A protein surface that mixes leucines with charged side chains poses a double problem: a partner gains by covering the hydrocarbon, but pays for every polar group it takes out of water and leaves unpaired. The target here, a bacterial toxin, presents such a surface across its helices and a neighbouring strand. The binder is a nanobody, numbered sequentially along its chain.

The target sequence is: MADYRLSRLALADLKAIALYTRQTWGLAQAQQYLAELEEMILRLASNSHLGRACDEIRKGYRRIEQRRHVLFYRVRRSSRSAQSETVEIIRILHARMLPGEHLGEE

The starting nanobody is: QVQLVESGGGLVQPGGSLRLSCAASGFTFSFYFMNWYRQVPGQGLEWVTSILPGGGTAYADSVKGRFTVSRDNPKSTVSLQMNSLKPEDTGVYYCMADIDPYEEDYHWGQGTQVTVSS

Backbone model:
């Protein structure tokens, strides 16, 4: 079973999205949208190739859109097992942001 | 009243393991981002790990591969399994809940002491 992790920046992105959505459209909308984002992440953990490669932005990165945001991620494989893939969510950026300005900020 | 109560701290030798637990009450636990922070003596508060309402996790680089956070939403608990403990992990570990749709403040527990020493 594929596993997933969030980078610290992706975690911060999710918390900011939750706060903004709650402040702007209220509790029900925030809960629903966060659930959709988490559901997409779970789908990526189960099938890491659902997104498209975006090596032109950063080698090894992939992306997938969820409504107003783009999830940028990479797939990491364990040297211990051919079955051990981990999806690492790098950033969750608004679709209008320029990816290059945000993806190099490790 | 919102309460977070940590437990499971103690004294352990380097290389050992501990499991911390945080029991939550007074709010809708399943909606919260849950977090572990630690305070090392003489230093500031350090973020350790977070877990999303749906179970996704993030870890500080210093604990990746050694610590595992989990949550049990029906029981309103979050746990931290700490393996391969080092003296540098010594500190007071705090449970924290944030992103509350009904309350806009962060909620902190009182902390539990973890001491890693020979």
């Amino acid at each position: 079973m594929a596993d997933y992790r969030l980078s610290r920046l992706a975690l911060a992105d999710l918390k900011a999205i939750a706060l903004y959505t709650r402040q702007t459209w209220g509790l029900a909308q925030a809960q629903q949208y966060l659930a959709e984002l988490e559901e997409m992440i779970l789908r990526l953990a189960s099938n890491s190739h659902l997104g498209r490669a975006c090596d032109e932005i950063r080698k090894g990165y992939r992306r997938i859109e969820q409504r107003r945001h783009v999830l940028f991620y990479r797939v990491r494989r364990s040297s211990r097992s051919a079955q051990s893939e981990t999806v690492e969510i790098i950033r969750i950026l608004h679709a209008r942001m320029l990816p290059g300005e945000h993806l190099g900020e490790e | 009243q919102v309460q977070l109560v940590e437990s499971g701290g103690g004294l352990v030798q380097p290389g050992g393991s501990l499991r911390l637990s945080c029991a939550a009450s007074g709010f809708t636990f399943s909606f919260y981002f849950m977090n572990w922070y630690r305070q090392v003596p003489g230093q500031g508060l350090e973020w350790v790990t977070s877990i999303l309402p749906g179970g996704g996790t993030a870890y500080a680089d210093s604990v990746k591969g050694r610590f595992t956070v989990s949550r049990d939403n029906p029981k309103s608990t979050v746990s931290l399994q700490m393996n391969s403990l080092k003296p540098e992990d010594t500190g007071v570990y705090y449970c924290m809940a944030d992103i509350d749709p009904y309350e806009e403040d962060y909620h902190w527990g009182q902390g539990t002491q973890v001491t890693v020493s020979s």

Every structure and outcome below is computed, and none has been tested by experiment. In the starting model, the binder's CDR2 lies against target Y4, L6 and E38, its CDR1 and framework cover the region around target L11, and its CDR3 reaches target K15. Each mutant is made from the parent sequence, meaning the best design so far, and compared with it.

With F to V at position 33 and Y to L at position 59, the binder is predicted to fall far short of the parent. In CDR1, F33 covers target L11, L14, K15 and L34, whereas Y59 in CDR2 only grazes the strand. The mutant has no reliable pose. Shrinking a central aromatic ring is the likelier cause, though the replacements are not tested apart.

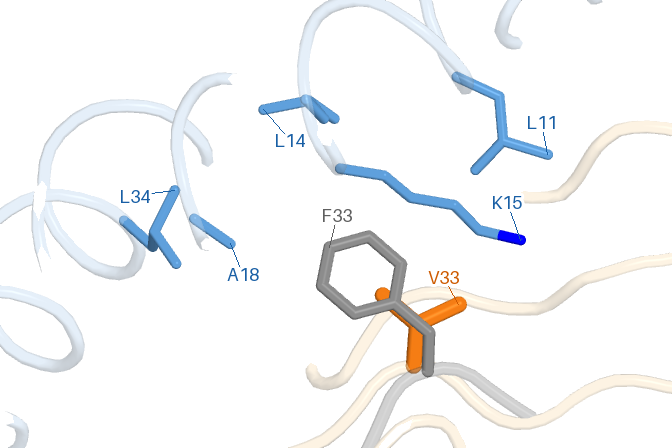
F to V at binder position 33 beside target L11, L14, K15 and L34, with the old side chain gray, the new one orange and target residues blue. Here and below, any dashes link polar atoms that lie close in one sampled model; the discussion ignores those that don't recur across predictions.

For D to N at position 98 with E to V at position 104, both in CDR3, the forecast is a major setback. Binder D98 forms a salt bridge with target K15, while E104 has no lasting contact. The model cannot place the mutant with confidence, plausibly because asparagine keeps the shape of aspartate but lacks its charge.

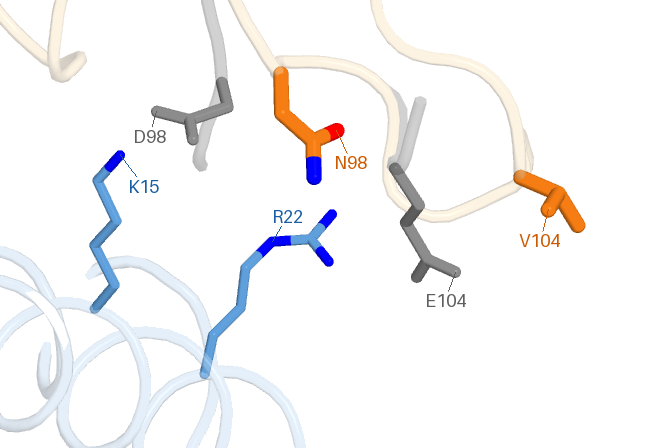
D to N at 98 and E to V at 104, laid onto the earlier pose, with target K15 and R22.

It would seem that G to D at position 54 leaves predicted affinity much lower. The backbone of this CDR2 glycine hydrogen-bonds to target E38, and no convincing pose survives the replacement. Aspartate would put one carboxylate near another, and its bulk may also strain the turn.

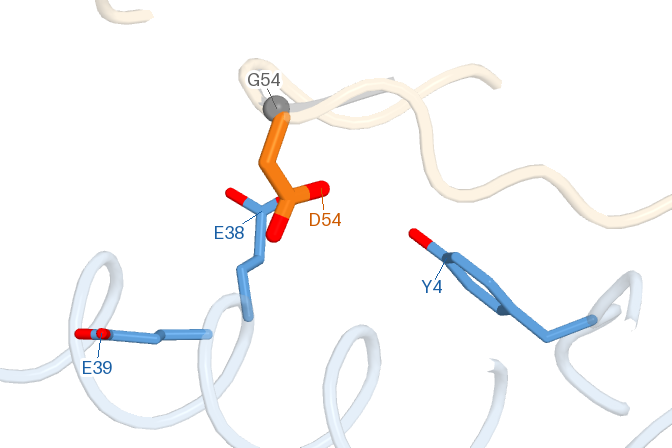
G to D at 54, laid onto the earlier pose, with target Y4, E38 and E39.

Grafting G to A at position 55 onto the parent loosens its modelled grip. Binder G55 only brushes target Y4 and E38, yet the mutant's placement becomes uncertain. Such faint contacts do not explain the loss.

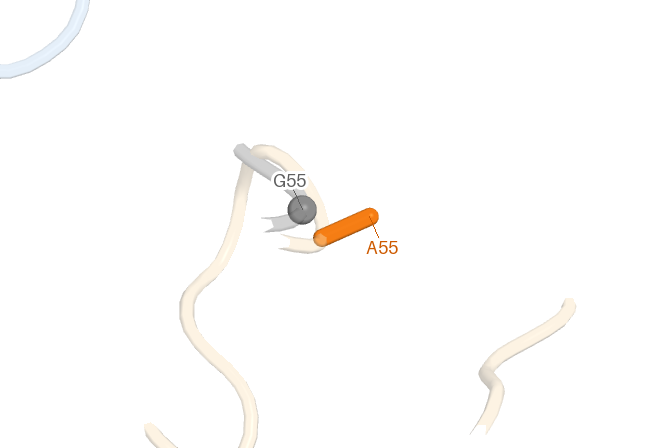
G to A at 55, with no target residue near enough to be drawn.

With G to Q at position 55 and E to I at position 104, the binder is expected to track the parent closely. Binder Q55 skims the same residues as glycine, and I104 stays clear of the target. Elsewhere, binder I99 meets target R22 and P101 meets K15 and A16, to no net benefit. Position 55 can evidently carry a side chain, and the acid at 104 appears dispensable.

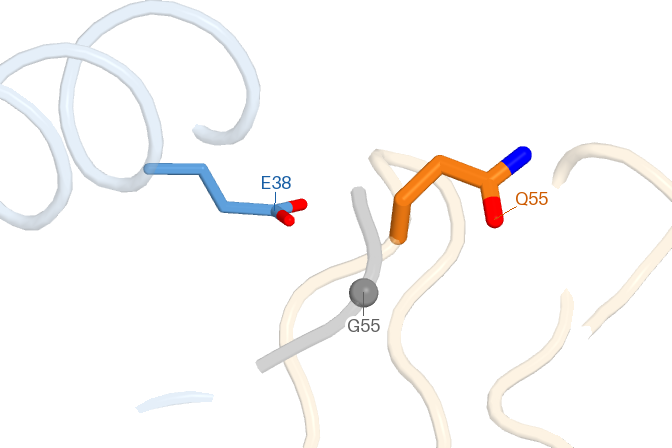
G to Q at 55, with target E38.

The prediction for Y to Q at position 59 with D to Q at position 100 is a neutral change. Binder residue 59 gives up its faint touch on the strand, and residue 100 trades a glancing contact with target R22 for one with L19. Neither original side chain seems to carry much load.

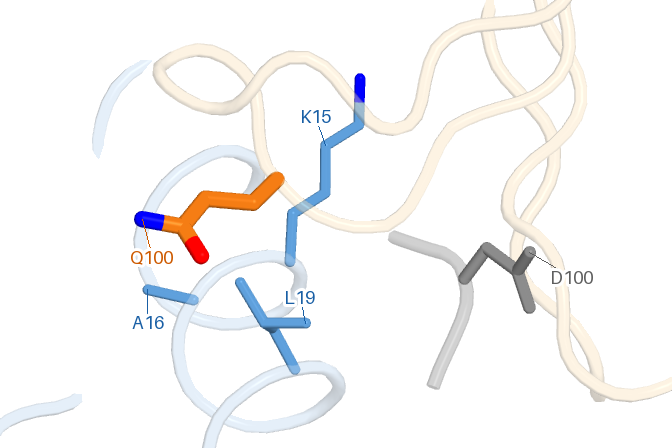
D to Q at 100, the old binder laid onto the new pose, with target K15, A16 and L19.

It appears that D to A at position 100 with P to T at position 101 leaves predicted affinity higher. Where D100 only grazed target R22, A100 rests on A18 and hydrogen-bonds to R22 through its backbone. T101 lightly meets target L19 and R22, where proline had no steady contact. Binder I99 gains a backbone bond to R22 and contact with L27, and binder Y102 bonds to target Q23. A smaller side chain and release from proline's ring may together let CDR3 settle onto the helix. Both replacements enter the parent sequence.

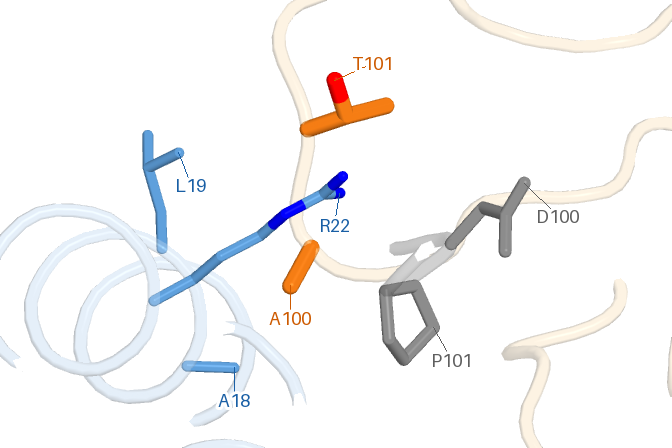
D to A at 100 and P to T at 101, the old binder laid onto the new pose, with target A18, L19 and R22.

Grafting S to Y at position 50 onto this parent greatly weakens its computed hold. Tyrosine touches target L11 as serine did, but the binder shifts. CDR1 picks up contacts with target A18, R22 and Q31, while binder F33 loses L34, N35 loses its hydrogen bond to K15, and W47 loses R8. The ring probably needs more room than this spot in CDR2 affords.

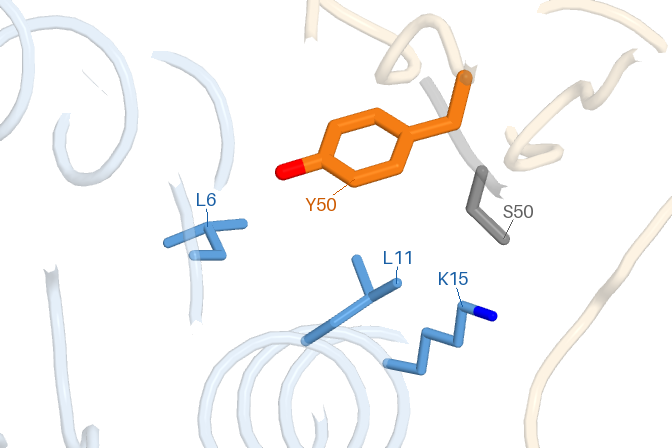
S to Y at 50, with target L6, L11 and K15.

Carrying L to V at position 52 and A to G at position 58, the binder should, by the model, badly underperform the parent. Binder L52 spans target L6, L14 and E38, but valine reaches only L6. Glycine scarcely meets L6 and L11, which alanine covered. Binder F33 also loses L11, and I99 loses R22 and L27. Trimming both CDR2 side chains likely leaves the hydrophobic patch underfilled.

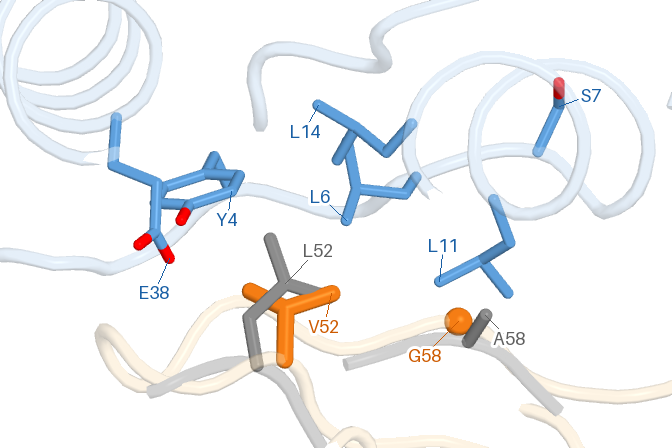
L to V at 52 and A to G at 58, with target Y4, L6, L11, L14 and E38.

For G to R at position 55 with Y to R at position 59, the computed result is a setback. Binder R55 gains a backbone hydrogen bond to target E38, but R59 presses against target R5, which tyrosine only brushed. Repulsion between the arginines may outweigh the new bond.

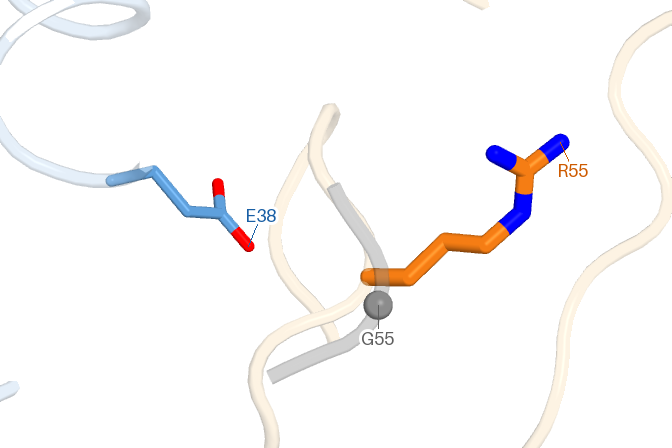
G to R at 55, with target E38.

It would seem that L to D at position 52 with G to R at position 54 leaves expected affinity far lower. No dependable pose remains. Aspartate would bring an acid against the target's leucines and E38, and arginine may crowd the backbone bond from binder position 54 to E38, despite its complementary charge. Either could be responsible.

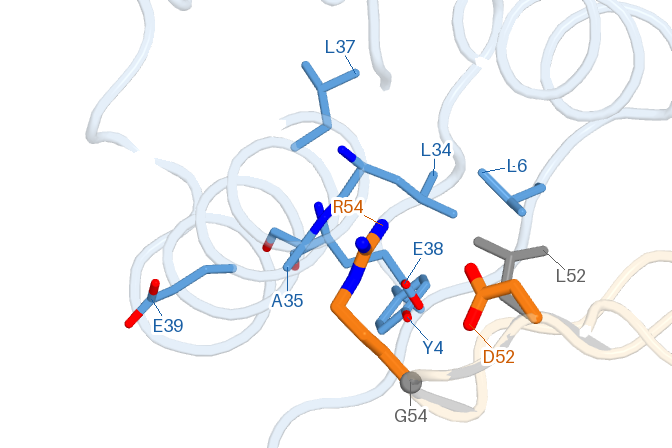
L to D at 52 and G to R at 54, laid onto the earlier pose, with target Y4, L6, L34 and E38.

Introducing F to V at position 33 with G to F at position 56 sharply loosens the predicted grip. In the parent, binder F33 covers target L11, K15 and L34, and the G56 backbone bonds to target Y4. The mutant cannot be placed reliably. Since V33 has already featured in a similar loss, little can be concluded about phenylalanine at 56.

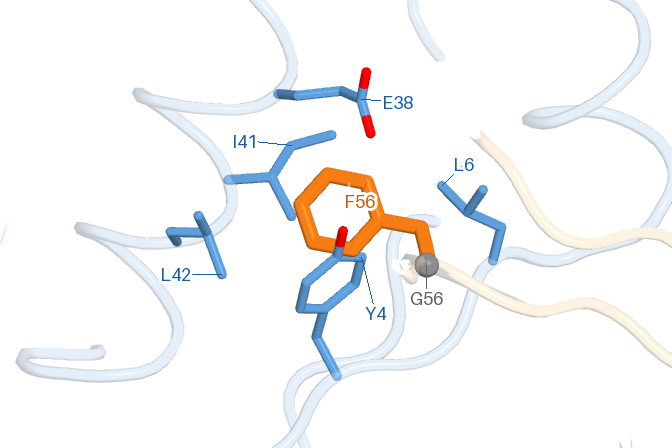
G to F at 56, laid onto the earlier pose, with target Y4, L6, E38, I41 and L42.

With F to Y at position 31 and T to R at position 57, the binder is predicted to keep pace with the parent. Tyrosine lies on target Q31 as phenylalanine did. Binder R57 retains the main-chain bond to target L6 and adds a salt bridge with D3. An ion pair at the rim may earn little because water already satisfies both charges.

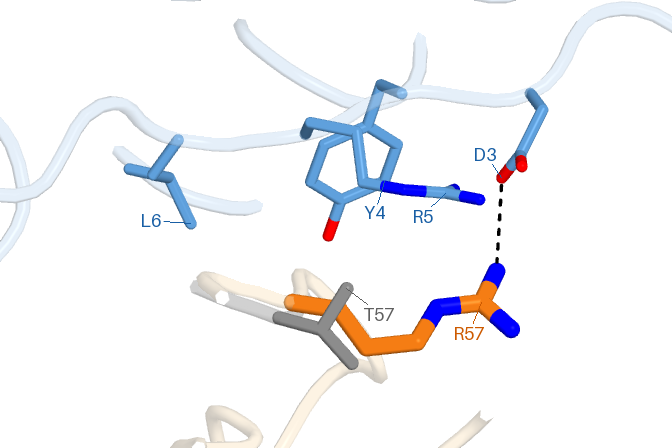
T to R at 57, with target D3, Y4, R5 and L6.

Taken together, F to I at position 31 and I to Q at position 99 amount to a predicted setback. Isoleucine keeps only a light touch on target Q31, and glutamine gives up the hold of I99 on target R22 and L27. Binder A100 moves from target A18 to K15 and T101 meets R22, while N35 loses K15 and Y102 loses L19. This rearrangement suggests that a nonpolar residue at 99 helps seat CDR3.

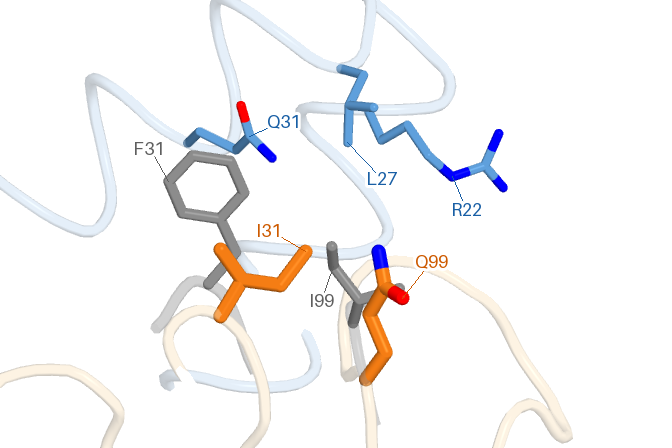
I to Q at 99 and F to I at 31, with target R22, L27 and Q31.

It appears that L to K at position 52 with D to Q at position 98 leaves modelled affinity much lower. No trustworthy pose emerges. Lysine would bring a charge to target L6 and L14, and glutamine cannot form the salt bridge with target K15. Both positions have figured in earlier losses, and their shares cannot be separated.

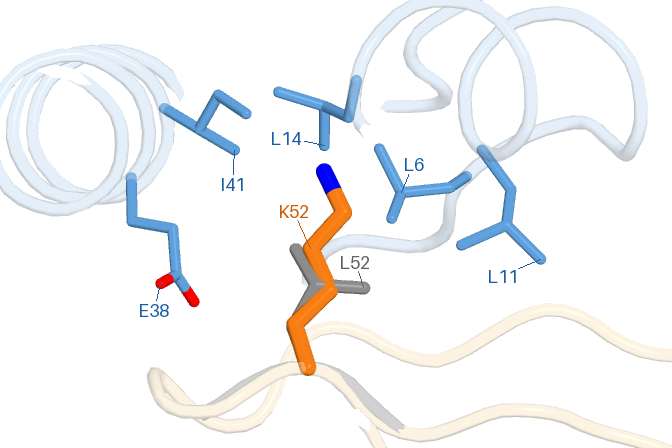
L to K at 52, laid onto the earlier pose, with target L6, L11, L14 and E38.

Grafting Y to T at position 102 onto the parent leaves its computed grip about the same. Binder Y102 lies on target L19 and bonds to Q23, whereas threonine just reaches L19. Binder I99 also loses its backbone bond to target R22. These peripheral contacts appear to be expendable.

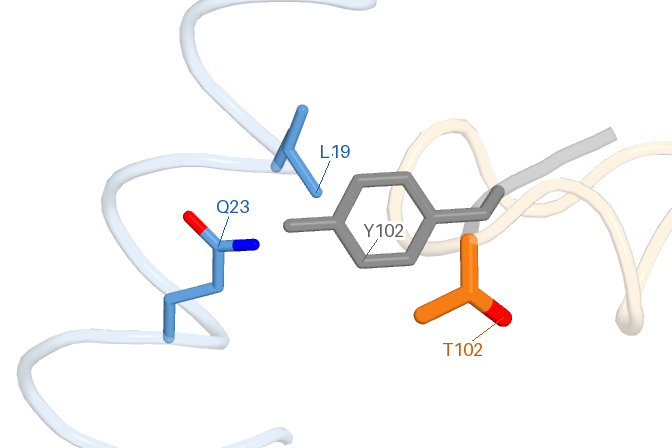
Y to T at 102, with target L19 and Q23.

As long as F to N at position 31 is included, the binder is expected to outbind the parent. Asparagine touches target Q31 more lightly than phenylalanine did, so added contact does not explain the gain. A small polar group may simply suit this edge of CDR1 better. N31 joins the parent sequence.

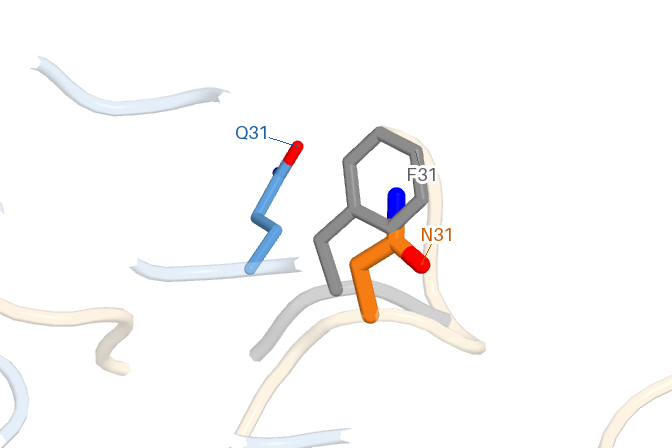
F to N at binder position 31, with target Q31.

The forecast for A to N at position 58 with T to I at position 101 is a severe setback, with no secure pose. Binder A58 sits on target L6 and L11, while T101 only skims L19 and R22. Forcing a larger, polar amide against the leucines is the more plausible cause, although isoleucine may contribute.

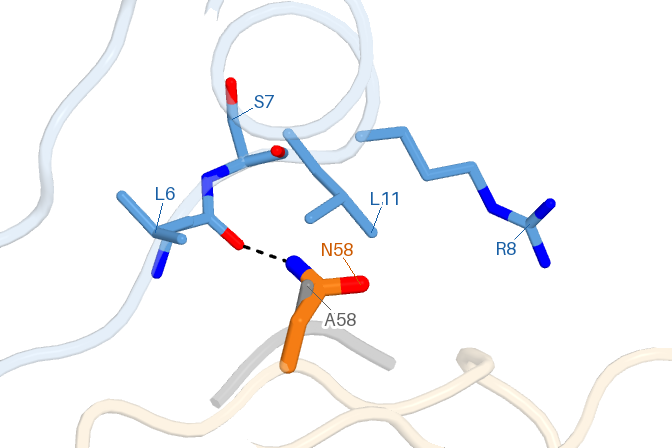
A to N at 58, with target L6, S7, R8 and L11.

It would seem that G to V at position 56 with A to G at position 100 leaves predicted affinity far higher. Binder G56 offered a backbone bond to target Y4; valine nestles among Y4, E38, I41 and L42 and bonds to E38 through its backbone. G100 gives up alanine's packing on target A18 and R22 but makes a backbone bond to R22. Binder N31 now hydrogen-bonds to target Q31, and F33 gains L14 and A18. In exchange, binder L52 and T57 let go of target L6, and I99 loses its bond to R22. Filling a hydrophobic hollow is the natural reading, though neither replacement is tested alone. Both are kept.

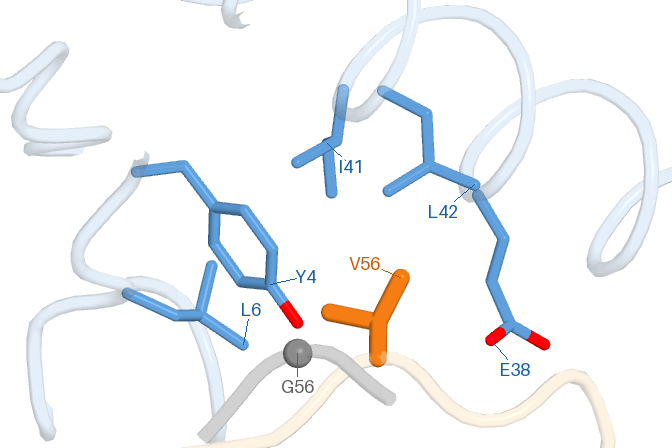
G to V at 56, with target Y4, L6, E38, I41 and L42.

This mutant is the best design overall. It differs from the start by N31, V56, G100 and T101, is predicted to bind far better, and has a confidently modelled interface.

Its sequence is: QVQLVESGGGLVQPGGSLRLSCAASGFTFSNYFMNWYRQVPGQGLEWVTSILPGGVTAYADSVKGRFTVSRDNPKSTVSLQMNSLKPEDTGVYYCMADIGTYEEDYHWGQGTQVTVSS

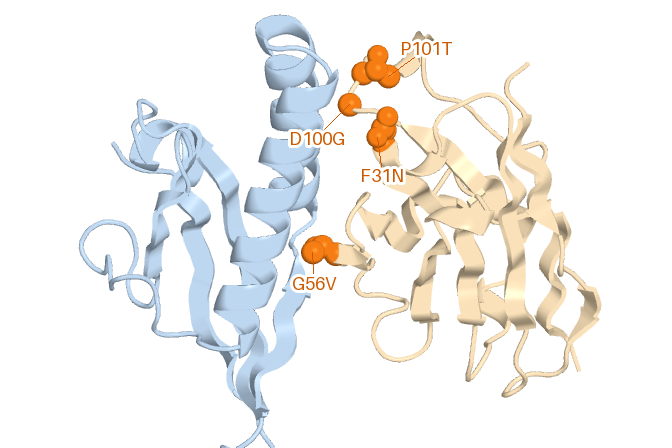
The final complex, with the target pale blue, the binder pale orange and side chains changed from the start as orange spheres.

The predictions favor a closely fitted nonpolar core: binder F33 over target L11, L14 and L34, L52 on L14, A58 on L6, and V56 against Y4, I41 and L42. Binder S50 and framework W47 complete the cover of target L11. Around this core, they favor partners for the target's charges: an acid at binder position 98 and the N35 amide for K15, and the backbone of binder positions 54 to 56 for E38. CDR3 fares best with nonpolar I99 on target L27 and a small residue at 100 whose backbone can reach R22, while position 31 prefers a small amide beside target Q31.

The computed losses argue against bulk at binder position 50 and charge at 54. Less directly, since these replacements come in pairs, they warn against shrinking 33, shortening or charging 52, altering 58, neutralizing 98, and placing a positive charge at 59 beside target R5. The side chains at binder positions 57, 102 and 104 appear to allow more freedom.